# A helical minibinder against a GCN5-related acetyltransferase

The starting design, a 69-residue, three-helix minibinder, lay with its second helix across the strands of a GCN5-related N-acetyltransferase from *Acetivibrio thermocellus*. All structures and binding effects described here were computed, not measured.

Target: MIHFPHKSIEEIHSFLEVVSAEWQKKEPSYYEFAIVYDSVHIGAVCVYLNEDRTEGELGWILNKKYWGRGFATEAALAIKSFAINQLKVKKLLARCDCRNLNSARLMEKIGLSFESKSERQYPDERGVAGELIYSCVVIDE

Starting binder: SREELKERLYRIMKRFAKIIEDEEEQDLYNYLFTMMDMALRSGMSDEAISARLDALEKLVDELARRKAQ

Here is the predicted structure of the unmutated complex.
């Protein structure tokens, strides 16, 4: 369940119900967790698995009011640990728009390394723009 | 096909982008696009992704209707 601290309409609730149905499956294709501070939902963090569950893509979103306080870093480290230790993924990756230097720095901060840059088409004013991919290979001990 | 699902997502998000009026709607747009984008790259079934797109389209339709009234 993800809440942003403002507008809520029934259709947002319906979308979130569809997203949460995945948790009822035997082997979910993704896992999503709320970021909560002082009992307030301030964002979300997730991992999406590929078909054979060997690779996970990390994602996060944080309400702008809470940026710059270490919350995204803490949440990103937690979901990375979950993916490695509980889900046993062999590779992790994350993506951001090439202009989103804050996300790229966060990816490095949590131990991902730059892998590639590619062009992609966005459905909004960004049009064709670069996308950065960061990754790490999980070393089994 | 996964490509057809991506085309559907982009059509819906193009509509959403045109009706954004404030920062909260922009944040919702960014969240929803990110979630759908990741889903399209994941091992989720086409049926599960289609269900998300159905719900997303209803959300965008309702937002558009409220702004037109």

Helix 1 rested on target residues 120–123, while helix 3 reached target Ile12, Tyr30 and Tyr48. Each step made several swaps in the parent, the best binder up to that point.

## Step 1: Asn30→Asp/Phe33→Glu/Thr34→Phe

Asn30 grazed target Ile61, Phe33 lay against target Tyr122 and Pro123, and Thr34 had no steady partner. The result was a large predicted loss. Glu33 formed salt bridges with target Arg120 and Arg126, and Phe34 covered target Gly59 and Trp60. Binder Tyr10 lost its hydrogen bonds, however, and the new contacts may not have compensated.

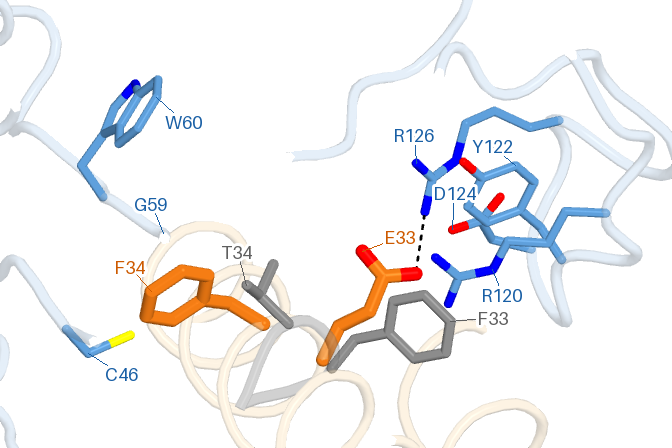
Phe33→Glu/Thr34→Phe near target Trp60, Arg120 and Arg126, with old side chains gray, new ones orange and target residues blue. Here and below, any dashes link polar atoms that lie close in one sampled model; the description keeps to bonds found in a majority of the models.

## Step 2: Asp27→Glu/Phe33→Glu/Thr34→Phe

The same swaps at 33 and 34 now accompanied one at Asp27, which brushed target Ile61 and Lys64. This variant ranked lower than the parent. Glu33 again bridged both arginines and Tyr10 again lost its hydrogen bonds, casting suspicion on the shared pair.

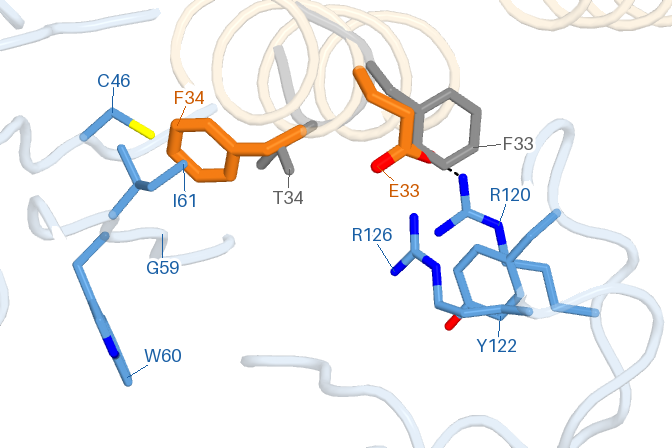
Phe33→Glu/Thr34→Phe with target Gly59, Trp60, Arg120 and Arg126.

## Step 3: Phe33→Glu/Thr34→Phe/Met38→Leu

The pair was next joined by a swap at Met38, which nestled among target Cys46, Tyr48 and residues 57–59. The combination was computed to be unfavorable. Leu38 kept only Tyr48 and Glu57, and Glu33 bridged only Arg120. The rigid Phe34 ring may have fitted poorly, though it was never tested alone.

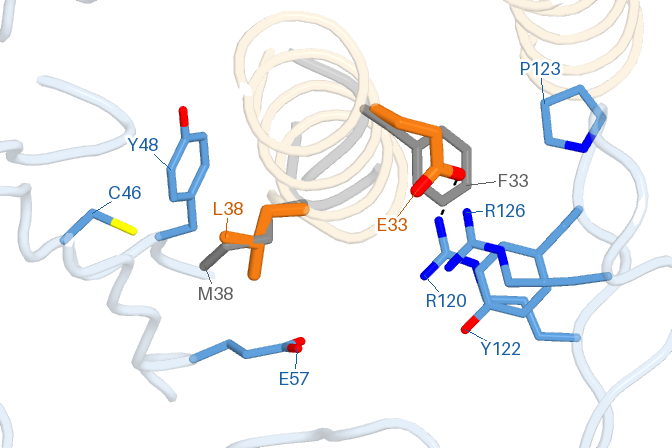
Met38→Leu/Phe33→Glu with target Tyr48, Glu57 and Arg120.

## Step 4: Asp27→Gln/Met44→Tyr/Ala51→Met

Loop residue Met44 leaned on target Ser29 and Tyr30, while Asp27 and Ala51 made glancing contacts. The variant scored below the parent. Tyr44 added target Tyr48, but binder Arg52 lost its hold on target Tyr30, perhaps displaced by the ring.

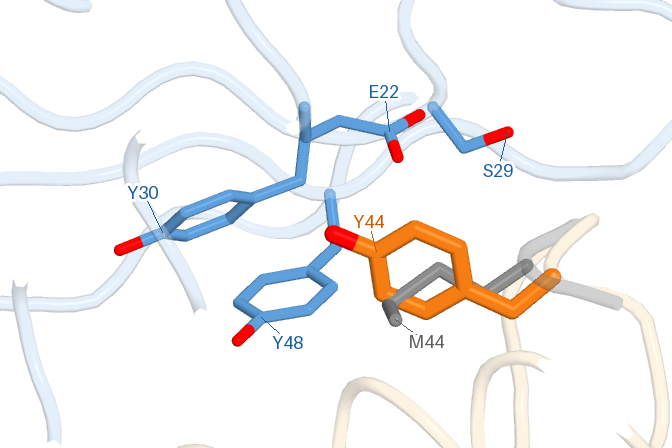
Met44→Tyr beside target Ser29, Tyr30 and Tyr48.

## Step 5: Glu24→Asp/Tyr29→Ala/Gly43→Val

Glu24 touched target His6, Tyr29 hydrogen-bonded to target Asp124, and Gly43 bonded backbone to backbone with target Leu49. By the model, this design was far less likely to bind. Both bonds vanished, and Val43 met target Ser29, Asn50 and Glu51 instead. The loop may need a backbone conformation that glycine adopts easily.

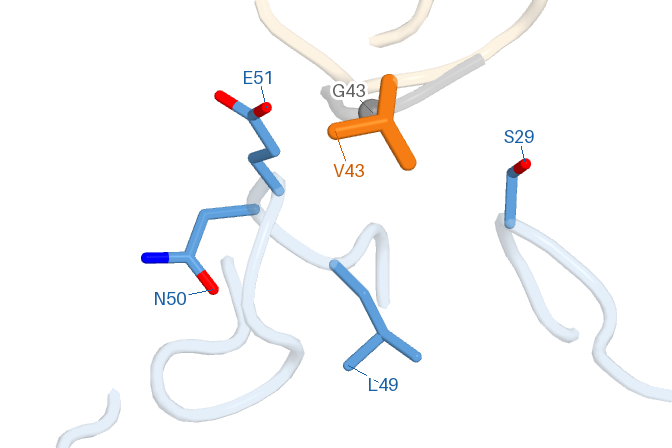
Gly43→Val near target Leu49, Asn50 and Glu51.

## Step 6: Leu9→Tyr/Asp22→Ser/Met38→Leu

Leu9 had no steady partner, Asp22 paired with target Lys7, and Met38 lay on the strands. These swaps brought a predicted gain and were carried forward. Neither Tyr9 nor Ser22 engaged the target, Leu38 retained target Tyr48 and Glu57, and binder Ala17 reached target Asp124. The contacts do not readily explain the gain.

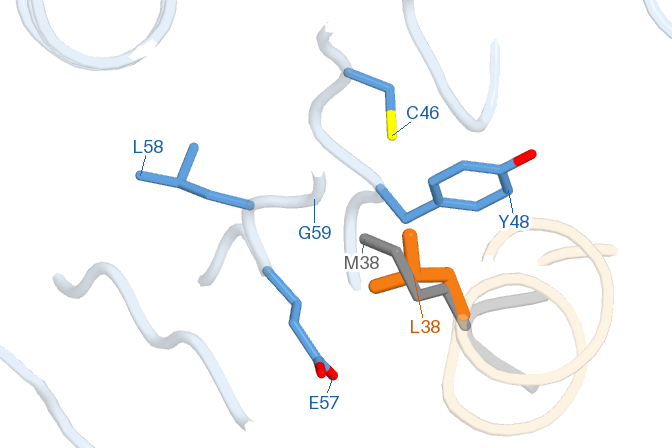
Met38→Leu among target Cys46, Tyr48 and Glu57.

## Step 7: Met44→His/Arg52→Trp/Leu59→Ser

Met44 and Arg52 both contacted target Tyr30 and Tyr48, with Arg52 hydrogen-bonding to each; Leu59 touched target Glu11 and Ile12. The variant ranked far lower and could not be placed reliably. Tryptophan probably could not reproduce arginine's bonds to both tyrosines.

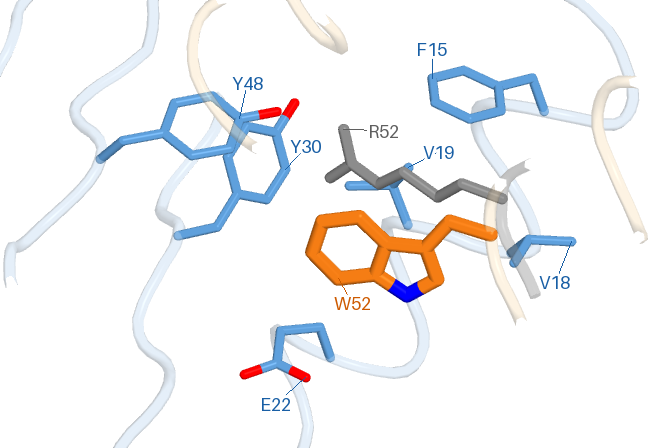
Arg52→Trp near target Val19, Tyr30 and Tyr48.

## Step 8: Arg41→Lys/Gly43→Thr/Leu56→Phe

Arg41 formed a salt bridge with target Glu57, Gly43 bonded to target Leu49, and Leu56 met target Phe15. The predicted loss was large, leaving the binding mode uncertain. As with valine, a branched side chain at 43 may have strained the loop.

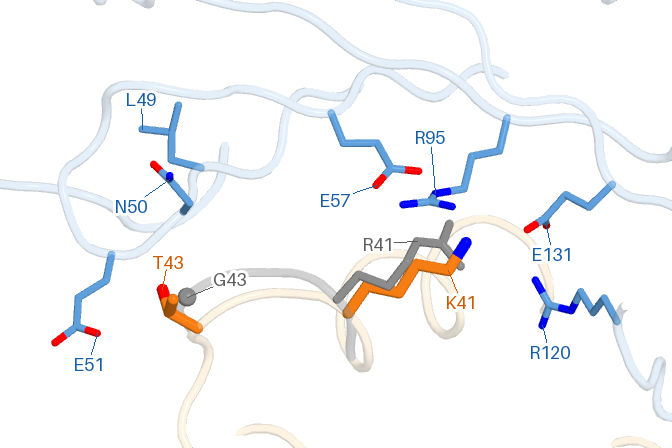
Arg41→Lys/Gly43→Thr with target Leu49, Glu57 and Arg95.

## Step 9: Leu28→Lys/Ala51→Glu/Ala55→Gly

Leu28 sat against target Phe4 and Ile12, Ala51 grazed target Val18, and Ala55 touched target Phe15. The design scored far below the parent, with no dependable placement. Charges beside this greasy surface and a helix-weakening glycine are both plausible causes.

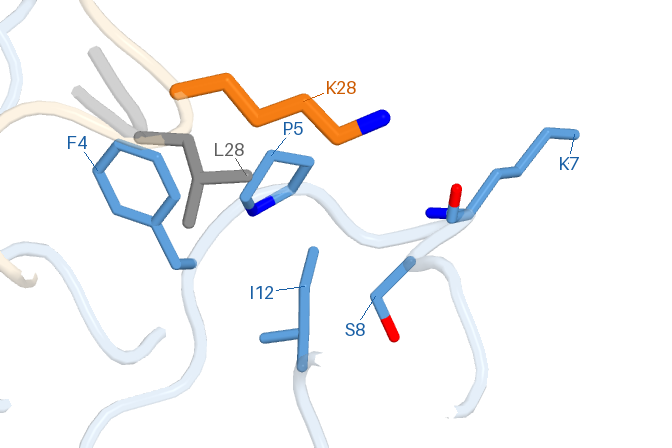
Leu28→Lys, laid onto the parent's pose, near target Phe4 and Ile12.

## Step 10: Ser42→Glu/Leu56→Met/Leu63→Phe

Ser42 rested on target Tyr48 and Leu56 on target Phe15, while Leu63 skimmed target Ile9. The swaps were computed to be strongly unfavorable, and no convincing complex emerged. Glu42 might have been too large here, or repelled by target Glu57.

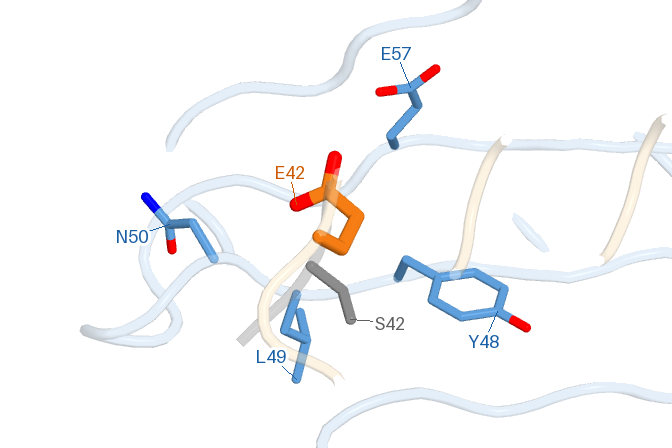
Ser42→Glu beside target Tyr48 and Glu57.

## Step 11: Phe33→Glu/Thr34→Leu/Met35→Arg

Phe33 contacted target Arg120, Tyr122 and Pro123, Thr34 remained unengaged, and Met35 touched target Glu32 and Tyr48. This variant ranked higher and became the parent.

Glu33 bridged target Arg120 and Arg126, Leu34 covered target Gly59 and Trp60, and Arg35 paired with target Glu32 while lying against target Leu16. Tyr10 lost its hydrogen bonds here too, so they were dispensable. Compared with the earlier Glu33 variants, the extra salt bridge or the smaller residue at 34 may have tipped the balance, although the parent also differed.

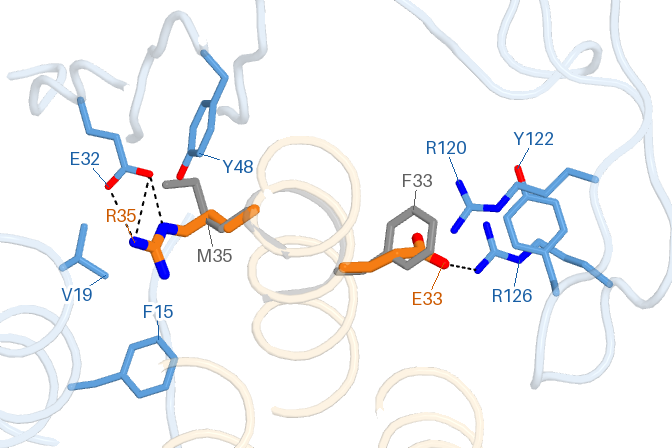
Phe33→Glu/Met35→Arg with target Glu32, Arg120 and Arg126.

## Step 12: Glu25→Val/Asp27→Glu/Met44→Phe

Glu25 now lacked a steady partner, Asp27 brushed target Ile61, and Met44 lay against target Tyr30 and Tyr48. A large predicted loss followed. Phe44 kept both tyrosines, but binder Arg52 let go of Tyr30. This echoed step 4, suggesting that a ring at 44 competes with the arginine.

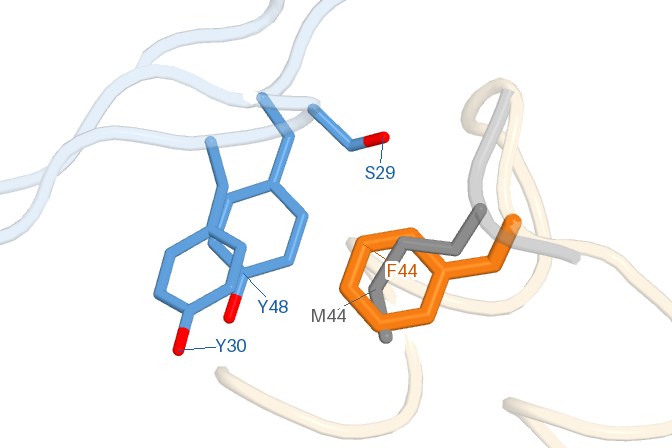
Met44→Phe beside target Ser29, Tyr30 and Tyr48.

## Step 13: Asp37→Leu/Arg41→Phe/Leu56→Phe

Asp37 paired with target Arg120 and Arg41 with target Glu57; Leu56 only grazed target Phe15. The model made this variant far less likely to bind. Phe56 settled against Phe15, but both salt bridges disappeared, as did Glu33's bridge to Arg120. Hydrophobic side chains probably left those target charges poorly compensated.

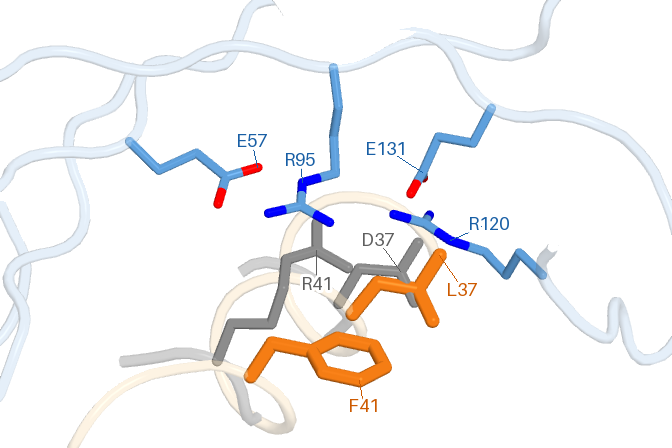
Arg41→Phe/Asp37→Leu near target Glu57, Arg95 and Arg120.

## Step 14: Tyr10→Met/Arg41→His/Leu63→Trp

Tyr10 touched target Gln121 and Pro123, Arg41 lay against target Arg95 while bridging to Glu57, and Leu63 was unengaged. The design scored below the parent. His41 hydrogen-bonded to Glu57 and Arg95, possibly a poor exchange for the salt bridge, and binder Leu34 lost its strand contacts.

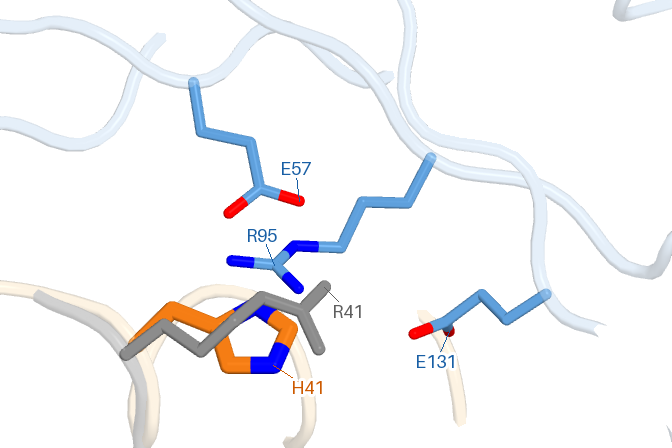
Arg41→His with target Glu57 and Arg95.

## Step 15: Leu28→Phe/Arg41→Lys/Arg66→Pro

Of these residues, only Arg41 held the target steadily, at Glu57 and Arg95. The variant ranked far lower. Lys41 preserved the salt bridge and Phe28 reached target Pro5, so their contacts explain little. Proline may have disturbed helix 3, or lysine may be an imperfect substitute for arginine.

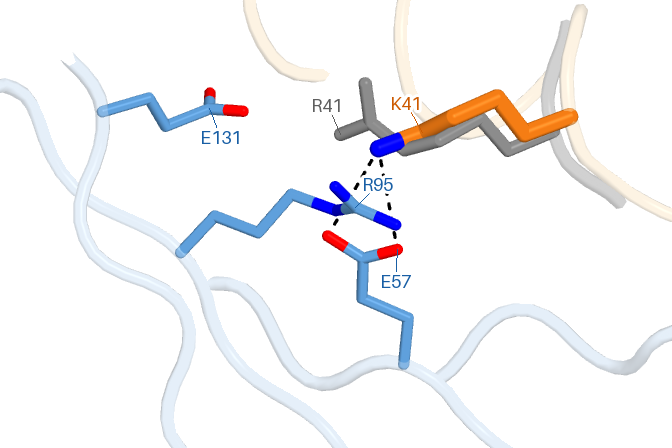
Arg41→Lys with target Glu57 and Arg95.

## Step 16: Asp27→Leu/Asn30→Ser/Tyr31→Phe

Tyr31 rested on target Ile61, which Asp27 and Asn30 merely brushed. The variant ranked about level with the parent, which was retained. Leu27 met target Ile61 and Asn63, and Phe31 met target Ala44 and Ile61. The hydroxyl at 31 seemed to matter little in this background.

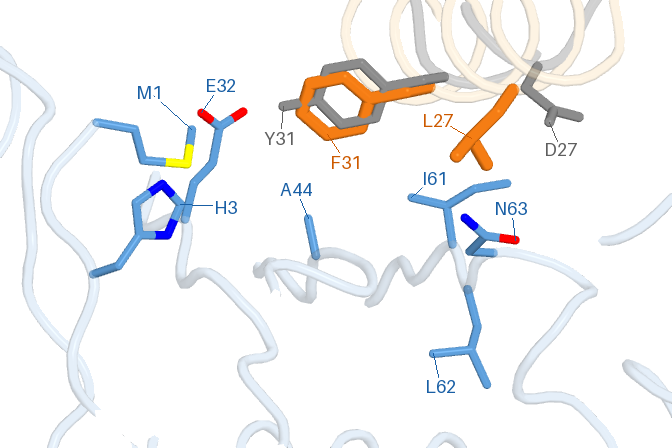
Tyr31→Phe/Asp27→Leu near target Ala44, Ile61 and Asn63.

## Step 17: Ala39→Val/Ser42→Ile/Arg52→Glu

All three residues touched target Tyr48, Ala39 only lightly, and Arg52 also bonded to target Tyr30. The swaps were computed to be highly unfavorable, and the binder's position was unresolved. Crowding around Tyr48 and removal of the arginine could both have contributed.

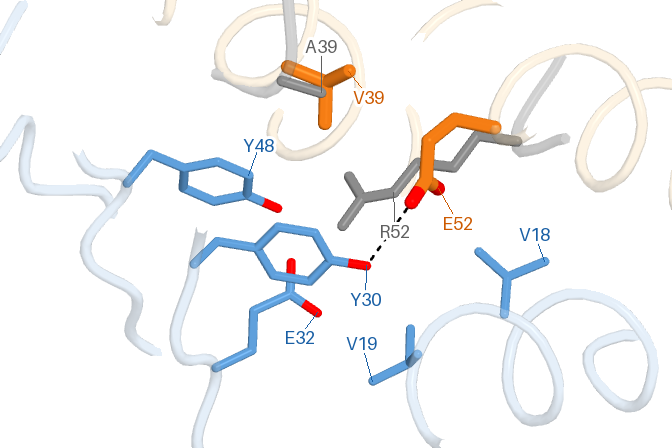
Arg52→Glu/Ala39→Val near target Tyr30, Glu32 and Tyr48.

## Step 18: Asn30→Met/Glu33→Leu/Leu38→Trp

Asn30 skimmed target Ile61, Glu33 bridged target Arg120 and Arg126, and Leu38 touched target Tyr48 and Glu57. This design scored far below the parent. Leu33 traded the bridges for contact with target Tyr122 and Pro123. Trp38 spread onto target Cys46 and Gly59, perhaps displacing binder Leu34, which lost its contacts.

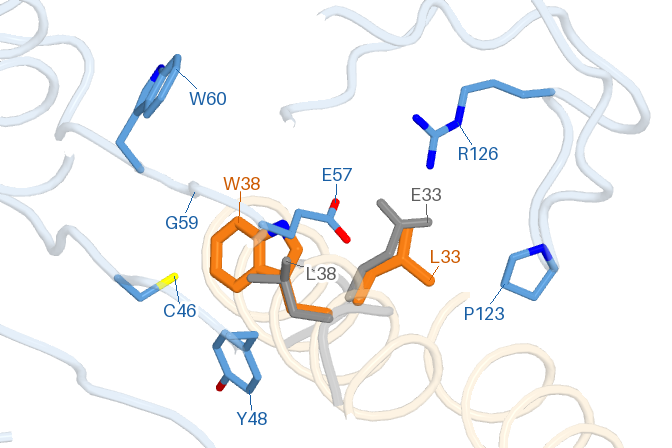
Leu38→Trp/Glu33→Leu with target Tyr48, Gly59, Pro123 and Arg126.

## Step 19: Glu33→Lys/Ser42→His/Arg52→His

Glu33 held the two target arginines, Ser42 touched target Tyr48, and Arg52 bonded to target Tyr30 and Tyr48. The predicted loss was large, with no trustworthy arrangement of the complex. Lys33 probably faced charge repulsion, and His52 may have lacked arginine's reach.

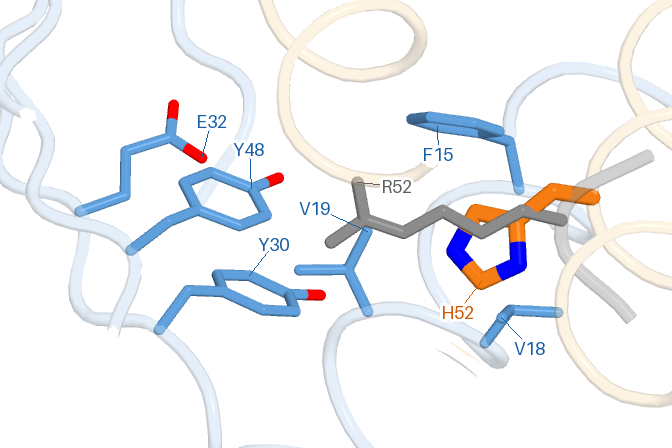
Arg52→His near target Tyr30 and Tyr48.

## The resulting design

The best design came from step 11 and ranked far higher than the start. It carried Leu9→Tyr/Asp22→Ser/Phe33→Glu/Thr34→Leu/Met35→Arg/Met38→Leu, and its interface was predicted with confidence.

Final binder: SREELKERYYRIMKRFAKIIESEEEQDLYNYLELRMDLALRSGMSDEAISARLDALEKLVDELARRKAQ

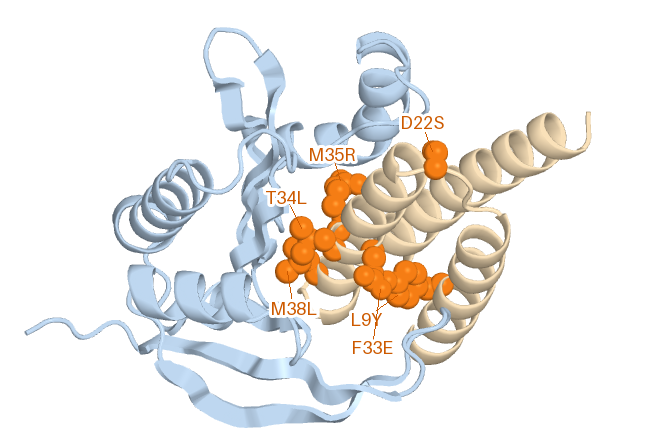
The final complex, with the target pale blue, the binder pale orange and side chains changed from the start as orange spheres.

## What this target wants

Because swaps always came in groups, preferences at single positions remain inferences. The predictions favored a second helix matched to the target's charges: Glu33 and Asp37 facing target Arg120, with Glu33 also reaching Arg126, and Arg35 and Arg41 facing target Glu32 and Glu57, respectively. Between these, leucines at 34 and 38 covered the strands. Binder Gly43 bonded to target Leu49, while small Ser42, flexible Met44 and hydrogen-bonding Arg52 fitted around target Tyr30 and Tyr48. At the flanks, binder Tyr10 and Tyr29 held target residues 121–124, and nonpolar Leu32 and Ala55 met target Phe15.

The predictions disfavored designs with aromatic rings at binder positions 34, 38 or 44, larger residues at 42 or 43, or any of the replacements tried for Arg41 and Arg52.